The target is the inhibitor I9 domain of subtilisin-like protease SBT5.6 from Arabidopsis thaliana.

Target sequence: VYIVYFGEHKGDKAFHEIEEHHHSYLQSVKESEEDARASLLYSYKHSINGFAAELTPDQASKLEKLAEVVSVFKSHPRK

Starting minibinder sequence: QLSYTSQLFNELMDDPELEQRFEDAHPEEFAEIERLAAAEVAAGEPLNGATREEQYEDAYQLPFMRLFRKEVERRQQ

The two are predicted to dock like this:
Amino acid sequence: VYIVYFGEHKGDKAFHEIEEHHHSYLQSVKESEEDARASLLYSYKHSINGFAAELTPDQASKLEKLAEVVSVFKSHPRK
Amino acid sequence: QLSYTSQLFNELMDDPELEQRFEDAHPEEFAEIERLAAAEVAAGEPLNGATREEQYEDAYQLPFMRLFRKEVERRQQ
């Protein structure tokens, strides 16, 4: 699982619009819309702009290179 | 491959003792991080078999990584 961080948002956008943007970025590295939907685990939209998804290292690297993506890092559950 | 800073953050998170020392050095920042993570979990639902606990832990890690990133950049100046 990887976390893709877009930075802060101003809070002007509806959560729906933020989620659509997350989905569009995920689709850009997945083979299909269906694969993108199946890989999304959660979207952060309240104070943080980012999402978590199941990505290959190659897909995560591709997302990190996009201009609007601030950081991509691997999820580390604290157990 | 991920950036160097992201890889270094991942290595920090793989070492619970190092992670705890970093958190202990920034007590006020991590109190705010906990509040932000709780707000994000309240605002959305986990999908595709993910749990609320996993959602919280990853929401916690986002601002944690931001703070870590700022600290690394500060030390490199």
């Amino acid at each position: 699982v990887y976390i893709v961080y877009f930075g802060e948002h101003k809070g002007d956008k509806a959560f729906h619009e933020i989620e659509e943007h997350h989905h569009s970025y995920l689709q850009s590295v997945k083979e299909s819309e269906e694969d993108a939907r199946a890989s999304l685990l959660y979207s952060y939209k309240h104070s943080i702009n980012g999402f978590a998804a199941e990505l290959t290292p190659d897909q995560a690297s591709k997302l990190e290179k996009l201009a609007e993506v601030v950081s991509v890092f691997k999820s580390h559950p604290r157990k | 491959q991920l950036s160097y800073t992201s890889q270094l953050f991942n290595e920090l998170m793989d070492d619970p003792e190092l992670e705890q020392r970093f958190e202990d050095a920034h007590p006020e920042e991590f109190a705010e991080i906990e509040r932000l993570a709780a707000a994000e979990v309240a605002a959305g639902e986990p999908l595709n078999g993910a749990t609320r606990e996993e959602q919280y832990e990853d929401a916690y890690q986002l601002p944690f990584m931001r703070l870590f990133r700022k600290e690394v950049e500060r030390r490199q100046q």

All structures here are predicted, and every verdict on binding is computed from their interfaces rather than measured.

The first round puts aspartate in place of the binder's Glu40, a third-helix residue that lies against the target's Tyr44, His46 and Ile48 and hydrogen-bonds to its backbone from Lys45 to Ile48. The change is predicted to weaken binding, and the starting sequence remains the working design. The variant cannot be placed reliably on the target. Aspartate has the same charge but is one carbon shorter, so in this setting it may fall short of the loop's backbone.

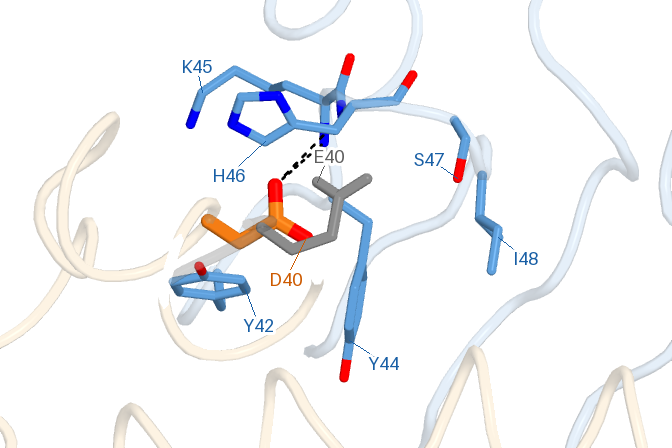
Aspartate in place of Glu40, near target Tyr42 and Tyr44 to Ile48, with the old side chain gray, the new one orange and target residues blue. In every panel, a dashed line is a polar contact in that particular model; some don't hold up in repeat predictions, and the text doesn't count them.

Round two tries leucine in place of Met13, which rests on the target's His76 from the binder's first helix. Predicted binding is essentially unchanged, and methionine stays. Leucine meets the same histidine, suggesting that either nonpolar side chain can cover it.

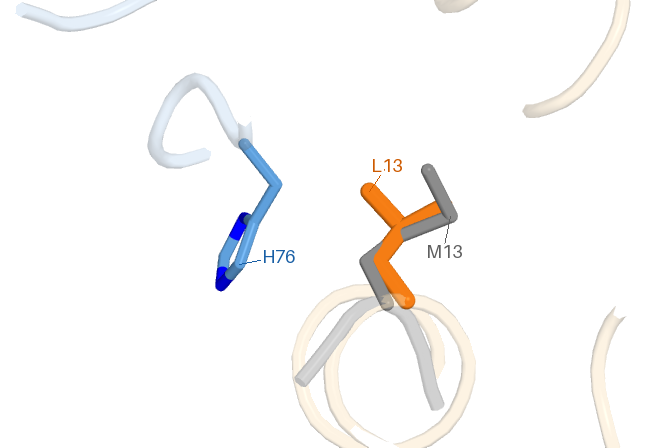
Leucine in place of Met13, with target His76.

Round three combines glutamine in place of Ser3, leucine in place of Gly44 and isoleucine in place of Glu57. The serine's backbone hydrogen-bonds to the target's Glu64, the glycine grazes target Lys45, and the glutamate lies against target Arg78. The combination is predicted to weaken binding and is discarded. No dependable arrangement of the complex emerges. Restricting a flexible glycine loop or removing an acid beside arginine could each be costly, but the causes cannot be separated.

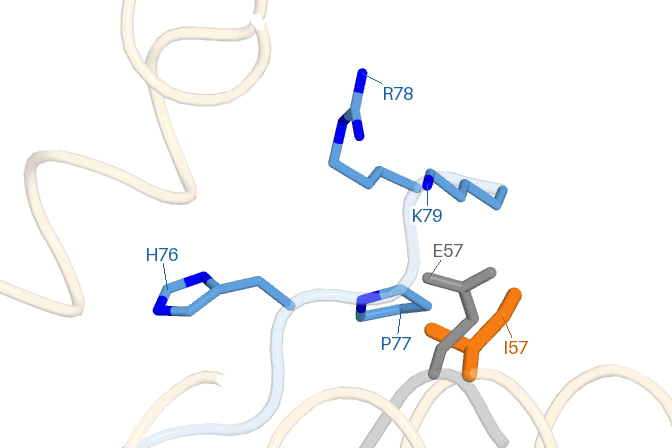
Isoleucine in place of Glu57, with target His76, Pro77, Arg78 and Lys79.

Round four brings lysine in place of Leu47, alanine in place of Gln55 and aspartate in place of Glu57. The leucine, in a binder loop, contacts the target's Leu40 and Leu41 and pairs backbone to backbone with the latter. In the fourth helix, the glutamine touches target Tyr42 and bonds through its backbone to Tyr44, while the glutamate meets target Arg78. Together the changes are predicted to strengthen binding, and all three enter the working design.

Lysine and alanine preserve their predecessors' contacts, plausibly because backbone bonds tolerate different side chains and lysine's long stem can stand in for leucine. Aspartate only brushes the target's Pro77 and Arg78. Nearby, the binder's Gln61 gains target Ile3, and its Leu62 exchanges target Phe73 for Gly50. The helix may sit better, though no single change can be credited.

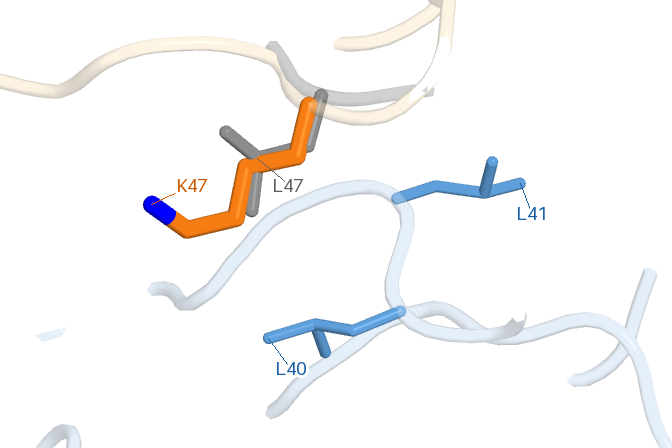
Lysine in place of Leu47, with target Leu40 and Leu41.

Round five introduces histidine in place of Ser6, tyrosine in place of Glu54 and tyrosine in place of Met65. The serine hydrogen-bonds to the target's Glu64 and the backbone of its Val72, the glutamate skims target Tyr42, and the methionine covers target Ser71 and Phe73. This set is predicted to weaken binding and is not kept. Tyr65 retains the methionine's contacts and Tyr54 bonds to target Ser75, but His6 trades both serine bonds for one to target Ser71. The binder's first two residues also lose contacts, perhaps displaced by the histidine ring, although the tyrosines may share responsibility.

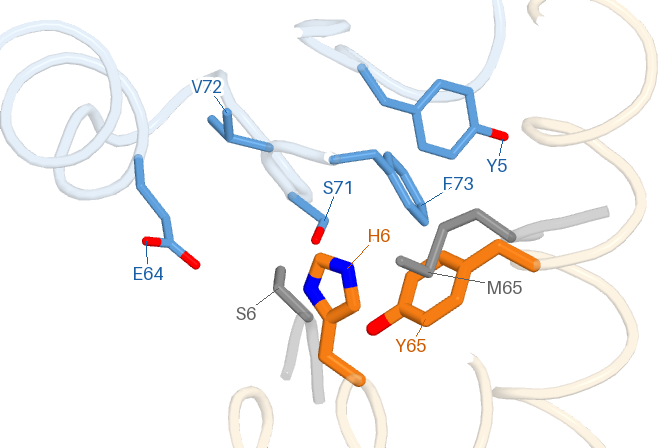
Histidine in place of Ser6 and tyrosine in place of Met65, with target Tyr5, Glu64 and Ser71 to Phe73.

Round six tests tyrosine in place of Glu40, which still bonds to the target's backbone from Lys45 to Ile48. Binding is predicted to weaken, so glutamate remains. The modelled complex is too uncertain to interpret, but a bulky, neutral ring is probably a poor substitute for a carboxylate that can accept several backbone hydrogen bonds.

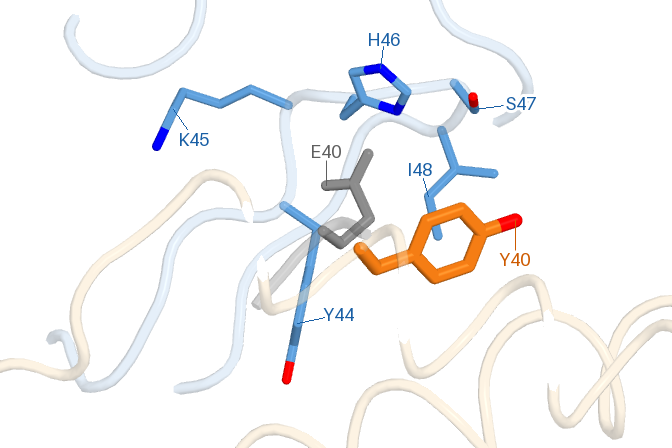
Tyrosine in place of Glu40, with target Tyr44 to Ile48.

In round seven, the binder receives tryptophan in place of Pro63, a fourth-helix residue touching the target's Ile48. This is predicted to strengthen binding and is carried forward. Tryptophan spans target Ser47 as well as Ile48, and the binder's Arg66 gains contact with target Glu8. The broad ring probably buries more of the target's loop, and removing proline may also make the helix more regular.

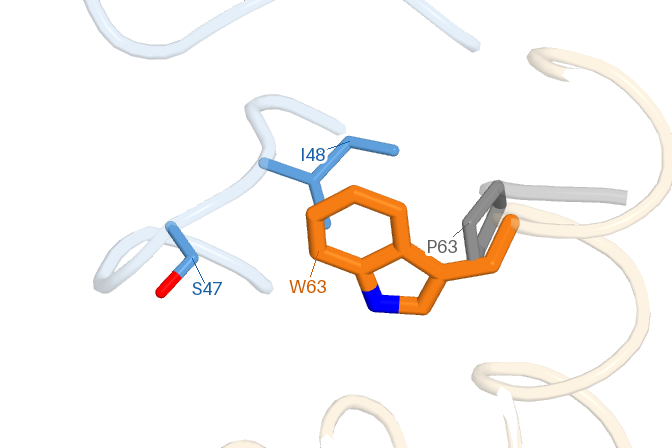
Tryptophan in place of Pro63, with target Ser47 and Ile48.

Round eight returns to aspartate in place of Glu40, which now touches the target's Tyr44 and His46 and bonds to its backbone from Lys45 to Ser47. This time predicted binding holds level, and the working design keeps glutamate. Of those loop bonds, aspartate retains only the one to Ser47, while its own backbone still bonds to target Tyr42. The changes adopted since round one may have made the binder less dependent on glutamate's reach.

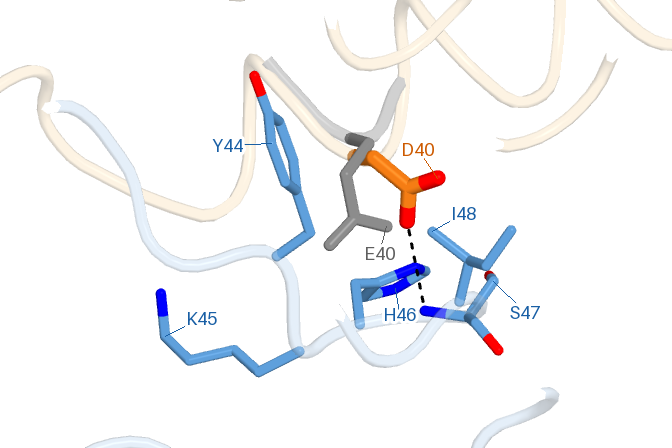
Aspartate in place of Glu40, with target Tyr44 to Ile48.

Round nine tries aspartate in place of Glu45, a binder loop residue in faint contact with the target's Tyr42. It makes no appreciable difference to predicted binding and is set aside. Aspartate is just as marginal to the interface, so side-chain length appears unimportant here.

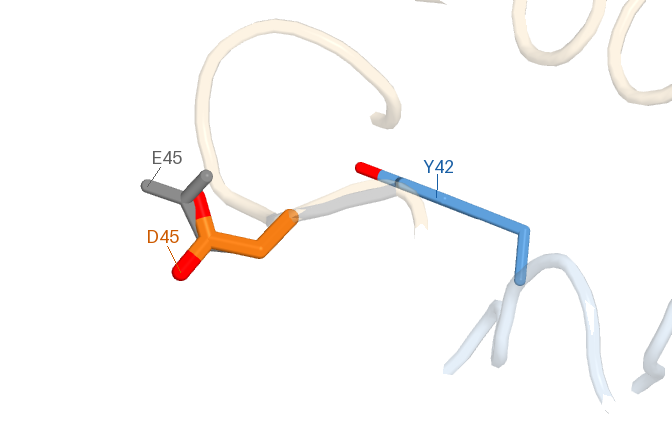
Aspartate in place of Glu45, with target Tyr42.

Round ten puts serine in place of Arg69, which reaches from the fourth helix to the target's Tyr5 and Val70 and hydrogen-bonds to its Ser71. Binding is predicted to stay much the same, and arginine is retained. The new serine makes no lasting contact, but the binder's Ser6 picks up a bond to target Ser71. Either that compensates, or the arginine contributes less than its contacts suggest.

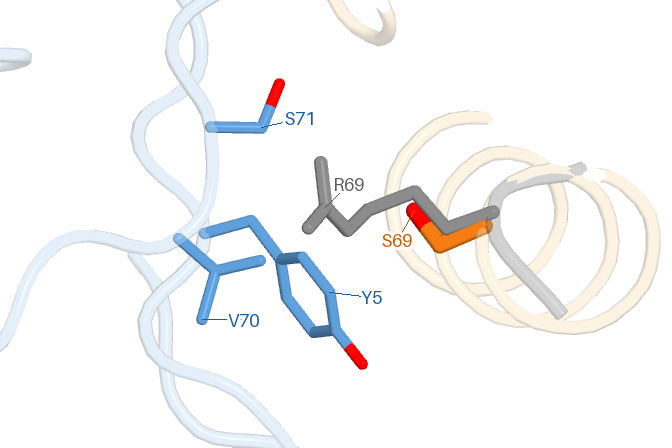
Serine in place of Arg69, with target Tyr5, Val70 and Ser71.

Round eleven pairs phenylalanine in place of Glu40 with methionine in place of Val41. Both original residues bond through their backbones to the target's Tyr42, and the glutamate also holds the target's Lys45 to Ser47 loop. The pair is predicted to weaken binding severely and is rejected. Phenylalanine touches only target Tyr44, methionine finds no steady partner, and both bonds to Tyr42 vanish, along with one from the binder's Gly44. A ring unable to accept the loop's hydrogen bonds is a likely cause, consistent with the earlier tyrosine, but methionine may add to the damage.

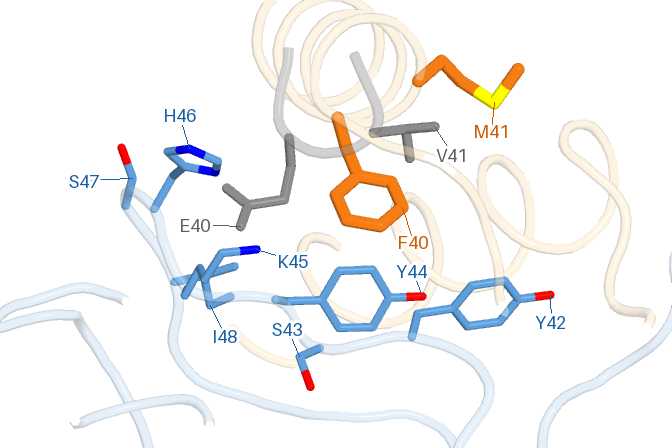
Phenylalanine in place of Glu40 and methionine in place of Val41, with target Tyr42 to Ile48.

Round twelve has valine in place of Leu2, which nestles among the target's Ala60, Glu64 and Val72, and glutamine in place of Glu45, at the fringe of target Tyr42. Predicted binding is about the same, and neither is adopted. Glutamine stays peripheral, valine only skims target Glu64 and Val70, and the binder's Gln1 and Ser3 lose their hydrogen bonds. The tip of the chain thus seems able to loosen at little cost.

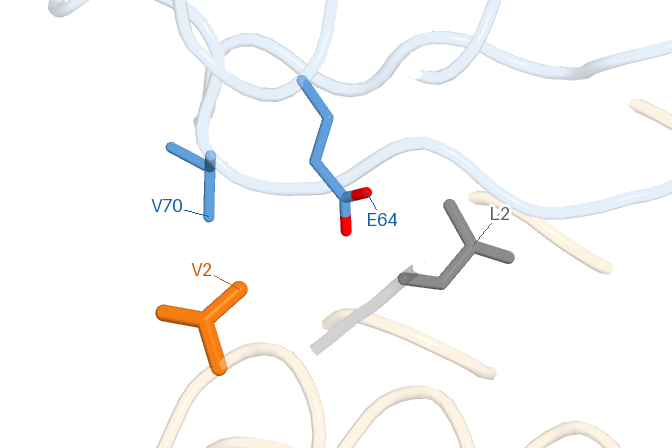
Valine in place of Leu2, with target Glu64 and Val70 and the old binder laid onto the new pose.

Round thirteen combines leucine in place of Met13, beside the target's His76, with glycine in place of Ala59, which rests on target Tyr44. The two are predicted to strengthen binding and join the working design. Leucine now reaches target Phe73 as well as His76, and glycine's backbone hydrogen-bonds to Tyr44. Removing a methyl group may let the fourth helix approach that tyrosine more closely. Leucine's earlier neutrality points toward the glycine, but the background has changed and glycine is not tested alone.

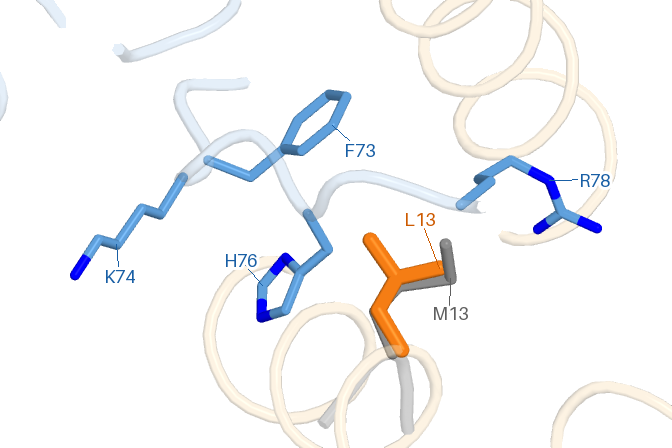
Leucine in place of Met13, with target Phe73, Lys74, His76 and Arg78.

Round fourteen again places aspartate in place of Glu40, which now bonds to the target's His46 side chain as well as the loop backbone. No clear shift in binding is predicted, and glutamate stays. Aspartate keeps its contacts with target Tyr42 and Tyr44 but loses the loop bonds, which the rest of the interface can apparently spare.

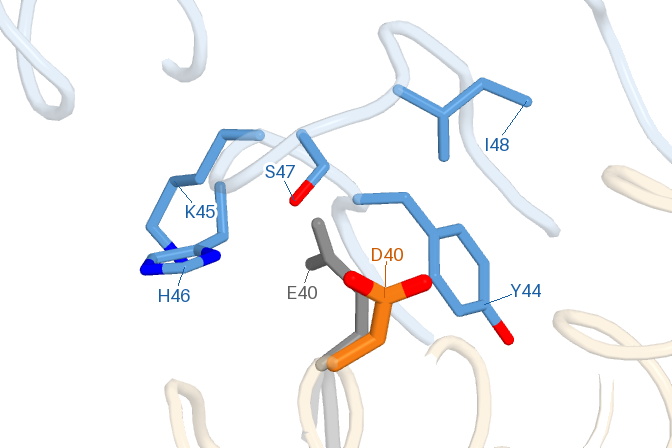
Aspartate in place of Glu40, with target Tyr44 to Ile48.

Round fifteen uses isoleucine in place of Thr5, a first-helix residue with no stable target contact. The change is predicted to strengthen binding and is kept. Isoleucine merely brushes the target's Ser71, too little to explain the gain, though it may suit the binder's helix better than threonine.

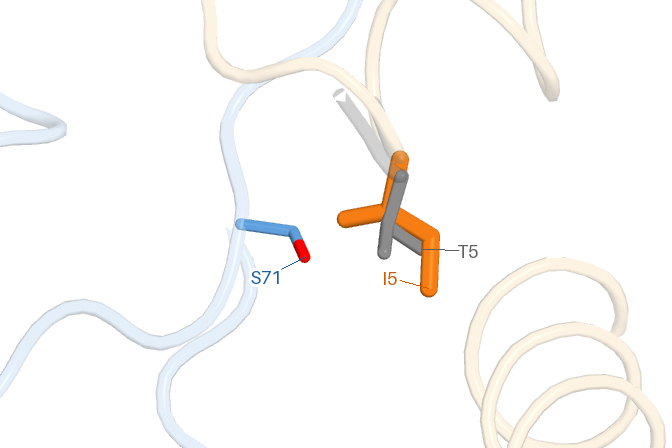
Isoleucine in place of Thr5, with target Ser71.

Round sixteen applies aspartate in place of Glu40 to this updated design, where glutamate still grips the target's Lys45 to Ser47 loop. Predicted binding is unmoved, leaving the working design as it is. Aspartate again gives up the loop while staying against target Tyr42 and Tyr44, suggesting that a small acid fits even without those bonds.

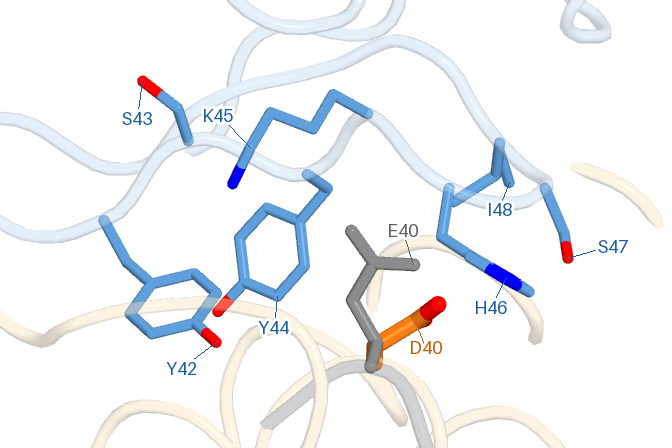
Aspartate in place of Glu40, with target Tyr42 to Ile48.

Round seventeen tries arginine in place of Ser6, the first-helix link between the target's Glu64 and the backbone of its Val72. Weaker binding is predicted, and serine is retained. Arginine forms a salt bridge with Glu64 and lies along target Val72 and Phe73, yet the bond to the Val72 backbone is lost and the binder's Gln1 and Leu2 shed contacts. The site seems too tight for a long side chain, even one of complementary charge.

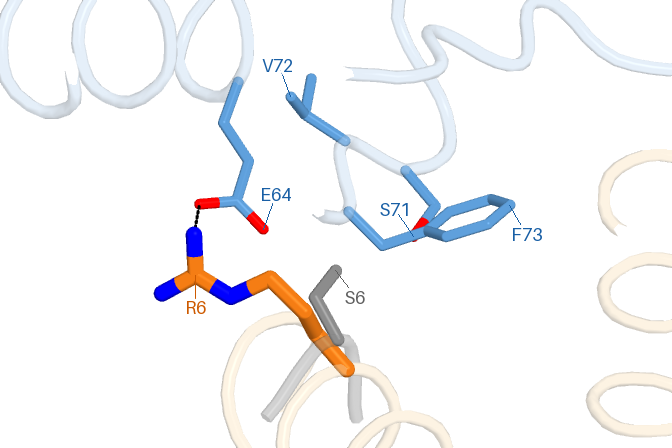
Arginine in place of Ser6, with target Glu64 and Ser71 to Phe73.

Round eighteen brings isoleucine in place of Glu23, which forms a salt bridge from the second helix to the target's Arg78, and valine in place of Glu34, a third-helix residue with no persistent target contact. The pair is predicted to strengthen binding and passes into the working design. Neither new residue holds a contact with the target, so the interface does not explain the result. The salt bridge appears dispensable, perhaps because the binder's Glu19 also pairs with Arg78.

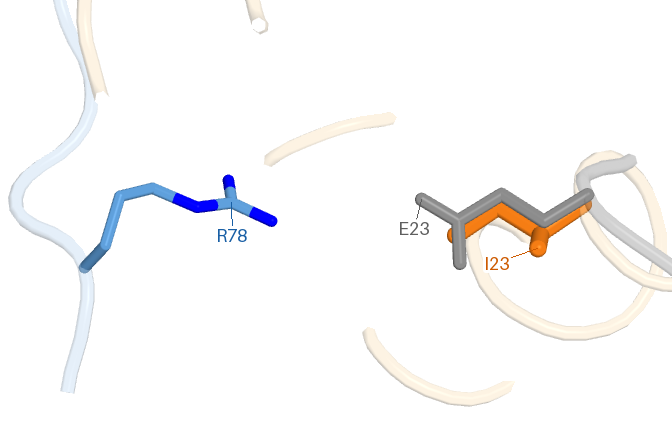
Isoleucine in place of Glu23, with target Arg78.

Round nineteen puts asparagine in place of Ser6, still bonded to the target's Glu64 and Val72. This is predicted to weaken binding and is dropped. Asparagine preserves both bonds and adds one to target Ser71, but the binder's Leu2 slips from target Ala60 and Val72 toward Val70. As with histidine and arginine, a larger residue disturbs its neighbours, suggesting that size matters more here than extra hydrogen bonds.

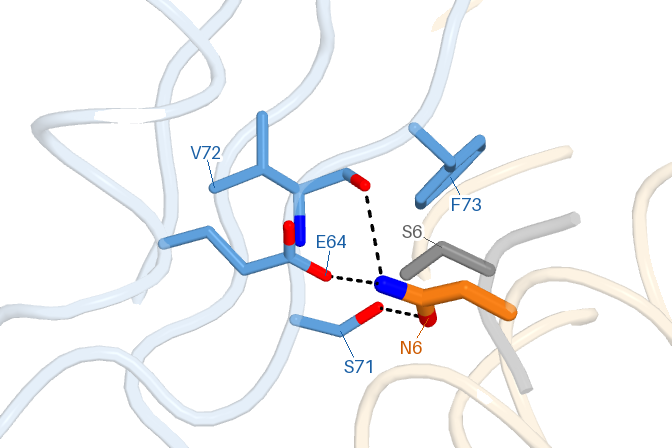
Asparagine in place of Ser6, with target Glu64 and Ser71 to Phe73.

The best design is therefore the one from round eighteen, which is predicted to bind far more strongly than the starting sequence. It carries the changes to Ile5, Leu13, Ile23, Val34, Lys47, Ala55, Asp57, Gly59 and Trp63.

Final sequence: QLSYISQLFNELLDDPELEQRFIDAHPEEFAEIVRLAAAEVAAGEPKNGATREEAYDDGYQLWFMRLFRKEVERRQQ

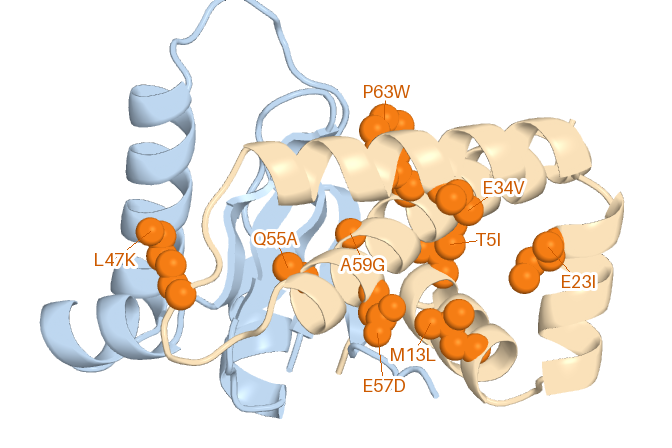
The whole final complex, with the target pale blue, the binder pale orange and side chains that differ from the start as orange spheres.

The predictions favor a binder whose fourth helix covers the target's nonpolar strand residues. Leucine at binder position 62 sits among target Ile3, Tyr5, Tyr44 and Ile48, a large aromatic at 63 covers Ser47 and Ile48, and glycine at 59 leaves room for Tyr44. Binder Phe9, Leu13, Gln61 and Met65 cover the region around target Phe73 and His76. These contacts are never removed directly, nor are the backbone bonds from binder positions 47 and 48 near target Leu41, or the salt bridges from Glu19 to target Arg78 and Arg66 to target Glu8.

Among the polar sites, the predictions favor a small serine at binder position 6, between target Glu64 and Val72, and an acid at 40, facing the target's Lys45 to Ser47 loop. Glutamate is the safer acid, since aspartate is tolerated only in the later designs. Binder positions 2, 45 and 69 appear more forgiving. The changes to avoid are aromatic rings at 40 and larger side chains at 6, even those that offer an extra hydrogen bond or a salt bridge.